The target is a DUF3227 domain-containing protein from Candidatus Bathyarchaeota archaeon.

Target sequence: MLSENSHFVIEKLREIYESILYSSIGESAGRAVLLLLRRNLKRDPFIVLWEDPIAFHKALEKVLGVGARVLVRLLVNVLTESGLTINSDYFLELINRGAVEEIRSYLMKIADSHGKK

Starting nanobody binder, numbered sequentially: QVKLEESGGGSVQTGGSLRLTCAASGRTIDNYVMGWFRQAPGKEREFVSGIGVLGVPTGYADSVKGRFTISRDNAKNTVDLQMNSLKPEDTAIYYCAARSPLYRGVSPSEFKYWGQGTQVTVSS

Co-folded model of the target and the binder:
Amino acid sequence: MLSENSHFVIEKLREIYESILYSSIGESAGRAVLLLLRRNLKRDPFIVLWEDPIAFHKALEKVLGVGARVLVRLLVNVLTESGLTINSDYFLELINRGAVEEIRSYLMKIADSHGKK
Amino acid sequence: QVKLEESGGGSVQTGGSLRLTCAASGRTIDNYVMGWFRQAPGKEREFVSGIGVLGVPTGYADSVKGRFTISRDNAKNTVDLQMNSLKPEDTAIYYCAARSPLYRGVSPSEFKYWGQGTQVTVSS
Repeated sequence: MLSENSHFVIEKLREIYESILYSSIGESAGRAVLLLLRRNLKRDPFIVLWEDPIAFHKALEKVLGVGARVLVRLLVNVLTESGLTINSDYFLELINRGAVEEIRSYLMKIADSHGKK
Repeated sequence: QVKLEESGGGSVQTGGSLRLTCAASGRTIDNYVMGWFRQAPGKEREFVSGIGVLGVPTGYADSVKGRFTISRDNAKNTVDLQMNSLKPEDTAIYYCAARSPLYRGVSPSEFKYWGQGTQVTVSS
């Protein structure tokens, strides 16, 4: 999973997730969340996001509580602005079902939107 | 799509206070980082303060730290700027603006929607 393409996608996801996290709860609290995620997952959280998005999201819920839903809503908004018909409840259901490959396809679409204004 | 309208400007003496309100319409501001900018005569538009989606301030310009407080009310679809201990240097047109949470910067070019501005004048 750590091909040159995977590394590129992981770094784009890191930038997007960090931006949305900092925009949601502020930089200081956001950095604390990232530290707690790393401790919980015992690895770089964004490598885990790509390899095991279910584990990533469960850890995020433990650390952020209800704030995890806001992050999902903002990420899904990136997708709907690109024309996809998906909502937060559907994305959360993918996580509950363990639909890793479908989640990855959406993560790829999120990564592709990086840098657009 | 998002229309922004500022209010609450006016004239005040040094040391006074004003509260600016930015009312949004057309679409809710729930998914936007909001900011206040100002432009004094002969100067470029500059960042004053920003506030994140959940109401945590993202920052304040050094010149206003400790004197200005930004807040938002998503239920009312508004953003406020409480300005205390005003100085003549705060005289400017104040603009409300909105940007995507995908960006982190404070450059005016990163903000997509803008109000028309409200004048604040601080006399000696």

All structures and binding effects described here are computed predictions, not experimental measurements.

What happens with valine in place of the binder's Tyr103, a CDR3 residue that only grazes target Ser23? Predicted binding is reduced relative to the starting design, which remains the baseline. The mutant has no reliably modelled pose, and so faint an original contact does little to explain the loss.

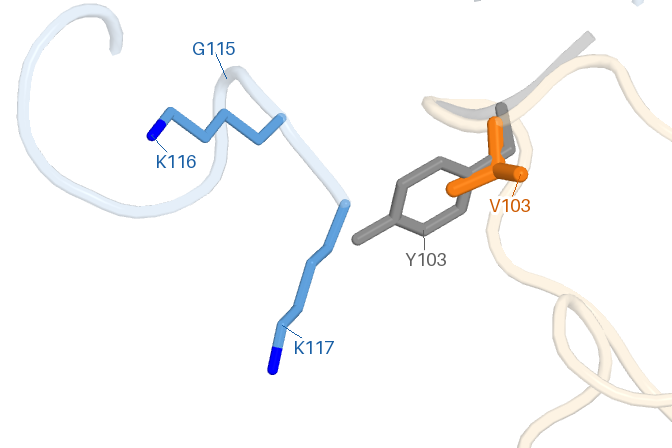
Valine in place of Tyr103 near target Gly115, Lys116 and Lys117, with the old side chain gray, the new one orange and target residues blue. These views use one predicted model apiece and draw its polar contacts as dashes; the text follows the consensus of the predictions, so the two can differ.

How about phenylalanine in place of Val56, which brushes target Ser24 and Ile25 from CDR2? The predicted effect is negative, and the binder's placement becomes uncertain. The ring may be too bulky for this spot.

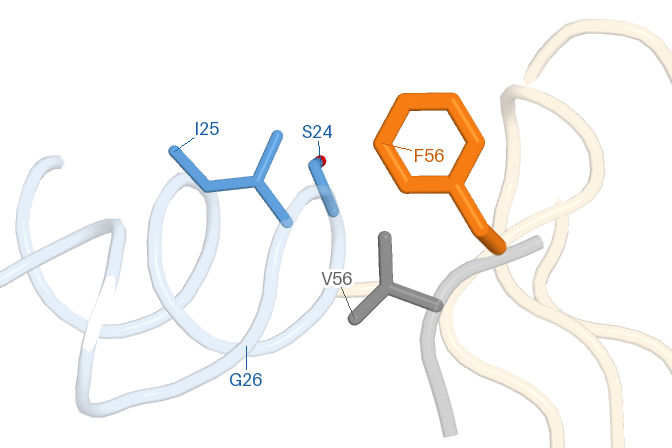
Phenylalanine in place of Val56, beside target Ser24, Ile25 and Gly26.

What follows from isoleucine in place of Pro101 and proline in place of Lys112, both in CDR3? Pro101 rests against target Ile20 and hydrogen-bonds through its backbone to target Ser23, while Lys112 makes no lasting contact. Predicted binding is greatly reduced, and no dependable pose emerges. Proline restricts the backbone, so either replacement could reshape the loop.

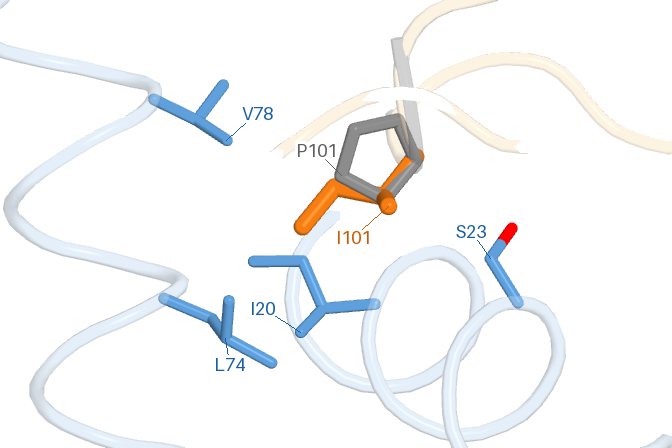
Isoleucine in place of Pro101, with target Ile20, Ser23, Leu74 and Val78.

How does a mutant fare with methionine in place of Leu54 and valine in place of Pro101? Leu54, in CDR2, lies against target Val70, and Pro101 meets target Ile20 and Ser23. Predicted binding is greatly improved, making this the baseline. Val101 keeps the backbone hydrogen bond and nestles against target Ile20, Ser23 and Leu74, whereas Met54 only skims target Ser24, Ile25 and Val70. Binder Tyr32 also gains contact with target Glu81. Valine plausibly suits its largely hydrophobic surroundings, though neither replacement can be credited alone.

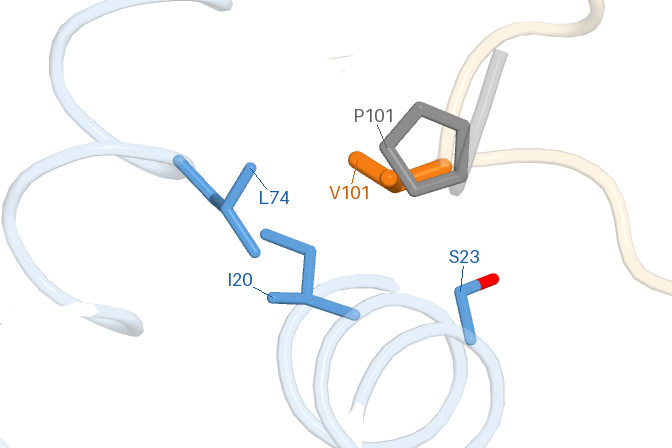
Valine in place of Pro101, with target Ile20, Ser23 and Leu74.

What comes of glutamate in place of Arg27 and leucine in place of Arg104? Arg27, in CDR1, forms a salt bridge with target Glu81. Arg104, in CDR3, forms another with target Glu18, hydrogen-bonds to target Ser19 and the Glu15 backbone, and leans on target Tyr22. The predicted effect is strongly negative. Glu27 merely grazes target Asn77, Leu104 retains only packing with target Ser19 and Tyr22, and binder Tyr32 and Leu102 lose hydrogen bonds, although Tyr103 gains one. Removing positive partners for the target's glutamates is a likely cause.

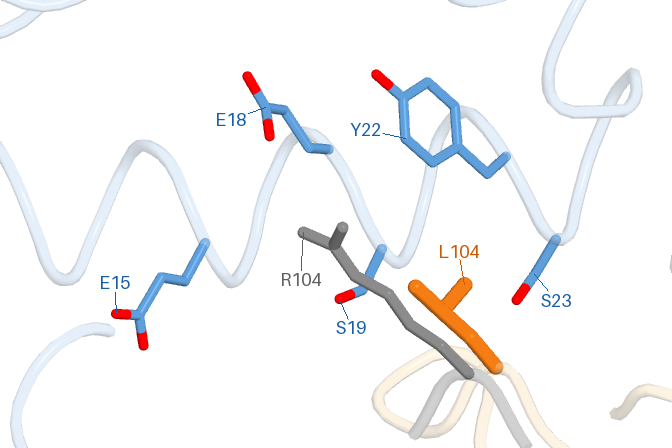
Leucine in place of Arg104, with target Glu15, Glu18, Ser19, Tyr22 and Ser23.

What about serine in place of Thr58, a CDR2 residue without a stable target contact? Predicted binding is improved, and Ser58 joins the baseline. It makes no steady contact either, but binder Met54 gains a backbone-to-backbone hydrogen bond with target Ser24, while binder Tyr32 and Pro57 lose their packing against target Glu81 and Gly26, respectively. Dropping a methyl group may let the loop settle differently.

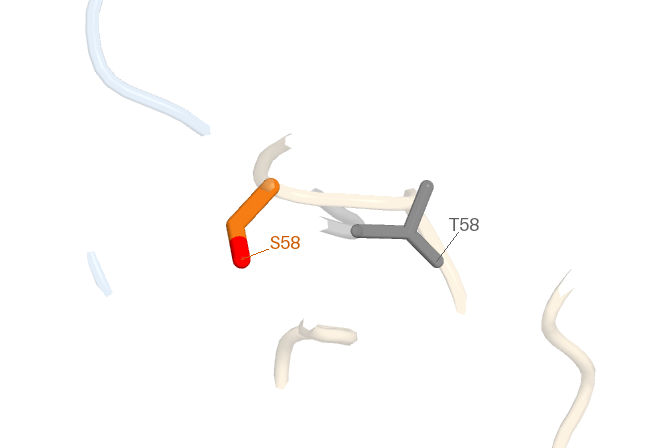
Serine in place of Thr58, with no target residue near enough to draw.

How do asparagine in place of Gly52 and arginine in place of Tyr103 play out? Gly52, in CDR2, lightly touches target Ser23 and Ser24, and Tyr103 now lies against target Lys117. The predicted effect is positive, so both carry forward. Asn52 presses against target Ser24 and Ile25, while Arg103 just reaches target Ser23. Binder Arg27 gains a salt bridge to target Glu81 in this model, and Arg104 loses packing with target Glu18. A side chain at position 52 may fill empty space, but its contribution is not isolated.

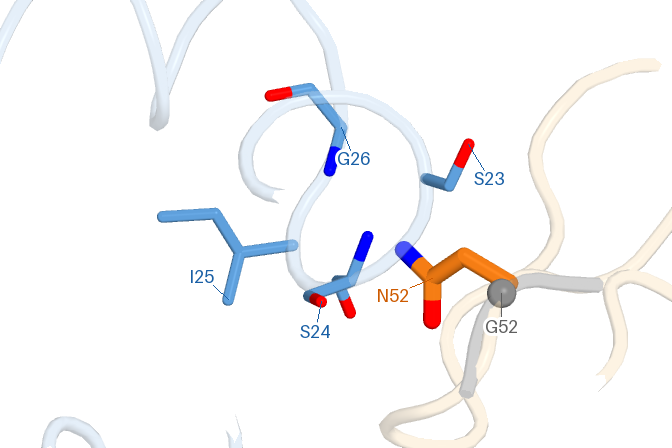
Asparagine in place of Gly52, alongside target Ser23 through Gly26.

What if the binder has leucine in place of Asn52 and phenylalanine in place of Met54? Asn52 contacts target Ser24 and Ile25, and Met54 contacts target Ser24 and Val70. Predicted binding is essentially unchanged, and the baseline stands. Leu52 additionally reaches target Ser23, and Phe54 adds target Ile25 and Gly67, but binder Arg104 loses its hydrogen bond to target Glu15. The gains and the loss may cancel.

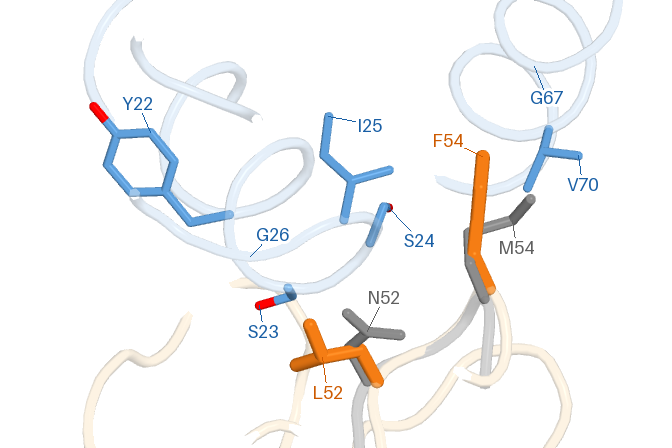
Leucine in place of Asn52 and phenylalanine in place of Met54, with target Tyr22 through Gly26, Gly67 and Val70.

What results from glutamine in place of Asn31 and phenylalanine in place of Leu102? Asn31, in CDR1, hydrogen-bonds to target Arg73 and sits against target Leu74 and Asn77; Leu102, in CDR3, meets target Ile20 and Val78. Predicted binding is sharply reduced, leaving no trustworthy pose. Both replacements keep similar chemistry but add size, so crowding is possible.

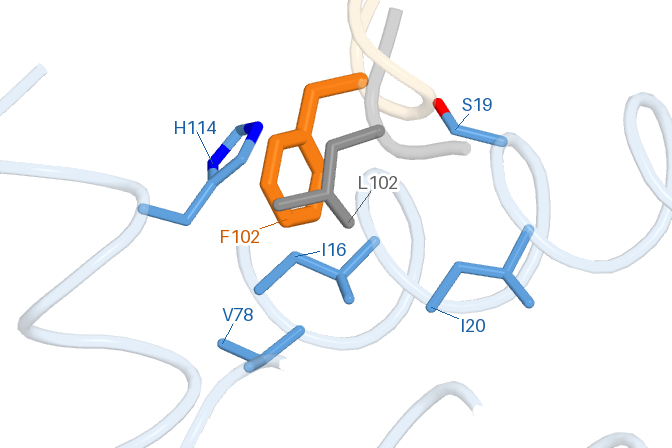
Phenylalanine in place of Leu102, with target Ile16, Ser19, Ile20, Val78 and His114.

And tyrosine in place of Val33, together with aspartate in place of Asn52? Val33, in CDR1, touches target Ser23, next to Asn52's contacts with target Ser24 and Ile25. The predicted effect is strongly negative, and the binder cannot be placed with confidence. A large ring or a negative charge might be poorly tolerated against this uncharged stretch.

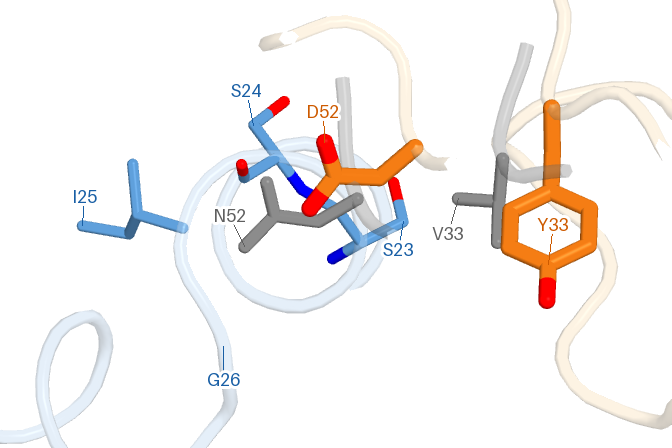
Tyrosine in place of Val33 and aspartate in place of Asn52, near target Ser23 through Gly26.

What do proline in place of Arg27 and isoleucine in place of Val33 bring? Arg27 pairs with target Glu81, and Val33 rests on target Ser23. Predicted binding is greatly reduced, with no convincing pose. Losing the salt bridge, stiffening CDR1 or crowding target Ser23 could each contribute.

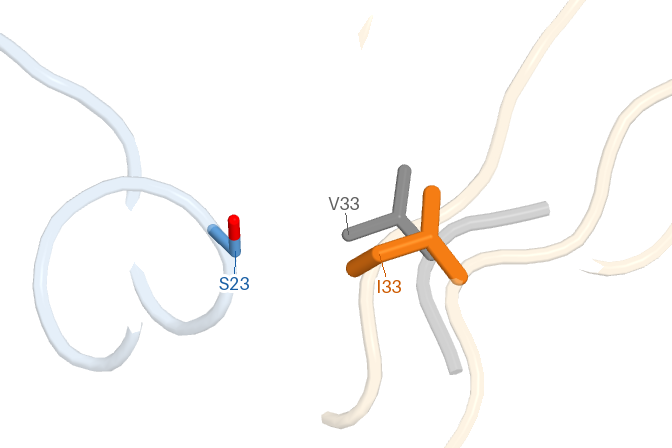
Isoleucine in place of Val33, next to target Ser23.

How does glutamate in place of Asp30 compare? This CDR1 residue hydrogen-bonds through its backbone to target Arg73. Predicted binding is about unchanged, so Asp30 stays. Glu30 preserves the bond and adds packing against the same arginine. With charge and backbone bond conserved, the extra length seems to matter little.

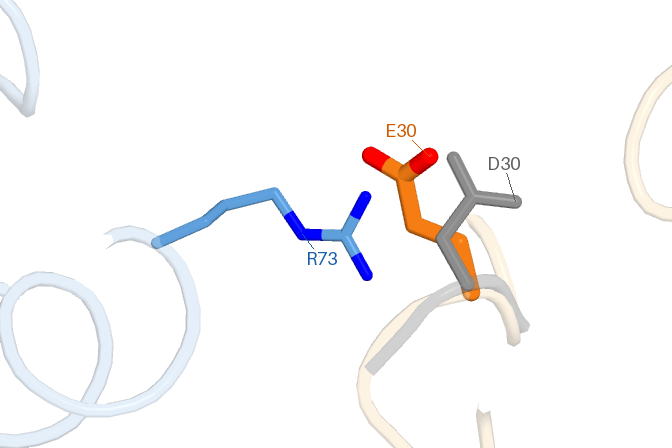
Glutamate in place of Asp30, next to target Arg73.

What is the effect of proline in place of Asn31, which hydrogen-bonds to target Arg73 and touches target Leu74 and Asn77? The predicted effect is strongly negative. Pro31 retains only the Asn77 contact, and binder Val101 also loses target Leu74. Proline lacks asparagine's side-chain amide and constrains the backbone, which probably accounts for the loss.

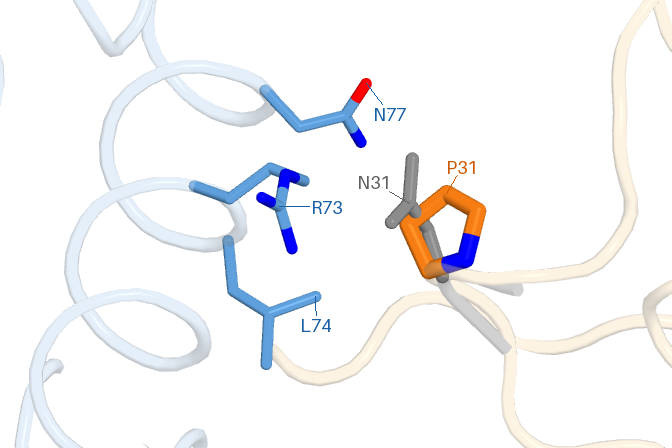
Proline in place of Asn31, with target Arg73, Leu74 and Asn77.

Where do lysine in place of Ser100 and serine in place of Leu102 lead? In CDR3, Ser100 brushes target Ser23, while Leu102 covers target Ile20 and Val78. Predicted binding is greatly reduced. Lys100 reaches target Glu81, as does a hydrogen bond from binder Tyr32, and the Ser102 backbone bonds to target Ser19. However, leucine's packing disappears, and CDR2 loses contacts with target Ser24 and Ile25. The new polar contacts appear unable to compensate.

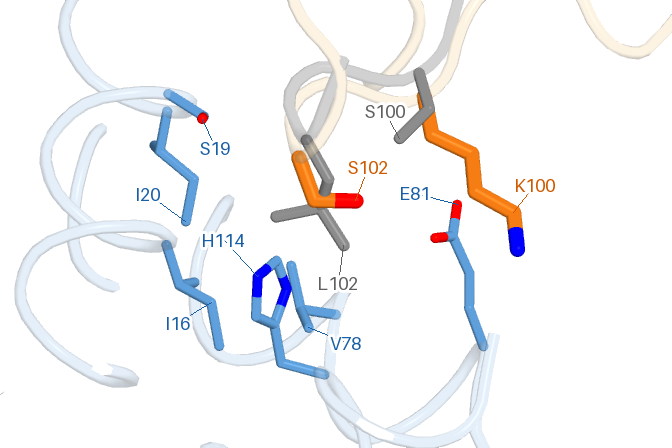
Lysine in place of Ser100 and serine in place of Leu102, with target residues including Ser19, Ile20, Val78 and Glu81.

What of histidine in place of Ser100 and serine in place of Val101? Ser100 only skims target Ser23, and Val101 lies among target Ile20, Ser23 and Leu74. The predicted effect is strongly negative, and the pose is unresolved. A small polar serine probably covers the hydrophobic patch poorly, though histidine may also interfere.

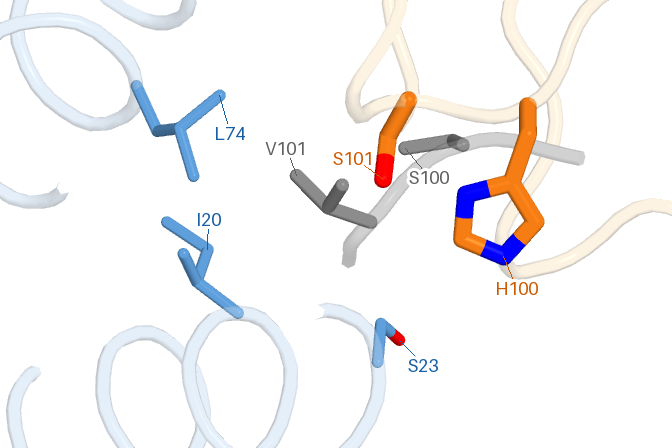
Histidine in place of Ser100 and serine in place of Val101, with target Ile20, Ser23 and Leu74.

How does the binder respond to serine in place of Asn31 and tryptophan in place of Arg104? Asn31 hydrogen-bonds to target Arg73, while Arg104 engages target Glu15, Glu18, Ser19 and Tyr22. Predicted binding is sharply reduced, and no reliable arrangement appears. Serine may be too short to reach its partner, and tryptophan cannot supply a salt bridge.

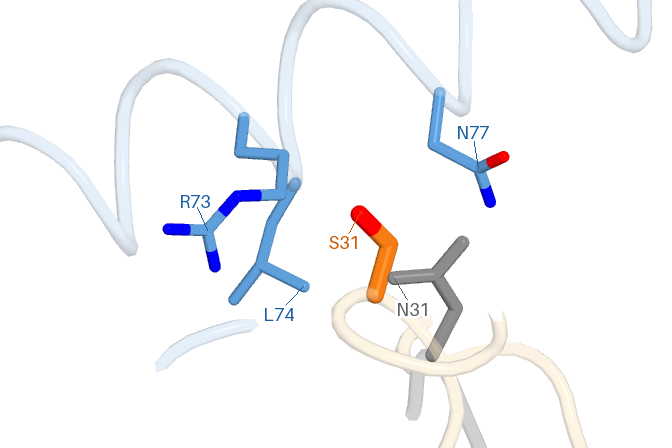
Serine in place of Asn31, with target Arg73, Leu74 and Asn77.

What happens with alanine in place of Asn52, which sits against target Ser24 and Ile25? Predicted binding is improved, and this mutant becomes the baseline. Ala52 keeps both contacts, and binder Met54 gains one with target Gly67. A methyl group seems sufficient here, perhaps providing packing without the cost of burying a polar group.

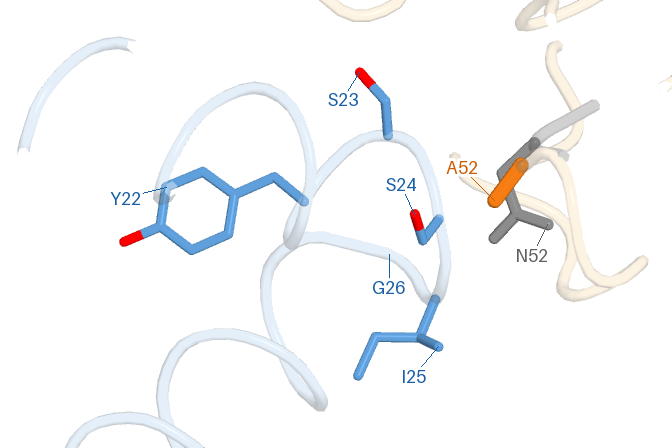
Alanine in place of Asn52, alongside target Tyr22 through Gly26.

The best design overall carries Ala52, Met54, Ser58, Val101 and Arg103. Its interface is confidently modelled, and its predicted binding is greatly improved over the start.

Final sequence: QVKLEESGGGSVQTGGSLRLTCAASGRTIDNYVMGWFRQAPGKEREFVSGIAVMGVPSGYADSVKGRFTISRDNAKNTVDLQMNSLKPEDTAIYYCAARSVLRRGVSPSEFKYWGQGTQVTVSS

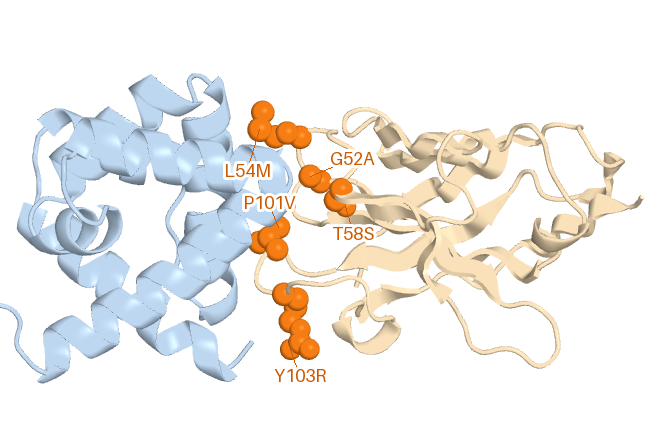
The final complex, with the target pale blue, the binder pale orange and side chains that differ from the start as orange spheres.

Against this target, the predictions favor a hydrophobic center flanked by polar anchors. Moderately sized aliphatic side chains, the binder's Val101 and Leu102, cover target Ile20, Leu74 and Val78. On one flank, binder Arg104 offers positive charge and hydrogen bonds to target Glu15, Glu18 and Ser19; on the other, binder Asn31 and the Asp30 backbone bond to target Arg73. In CDR2, the favored pattern is a small alanine at 52, serine at 58, and backbone hydrogen bonds from Val53 and Met54 to target Ser23 and Ser24, with the flexible methionine reaching target Gly67 and Val70.

The predictions disfavor proline at binder position 31, phenylalanine at 56 and valine at 103. With less certainty, since these replacements come in pairs, they also argue against enlarging binder Val33, putting serine at 101 or 102, or giving up the arginines at 27 and 104.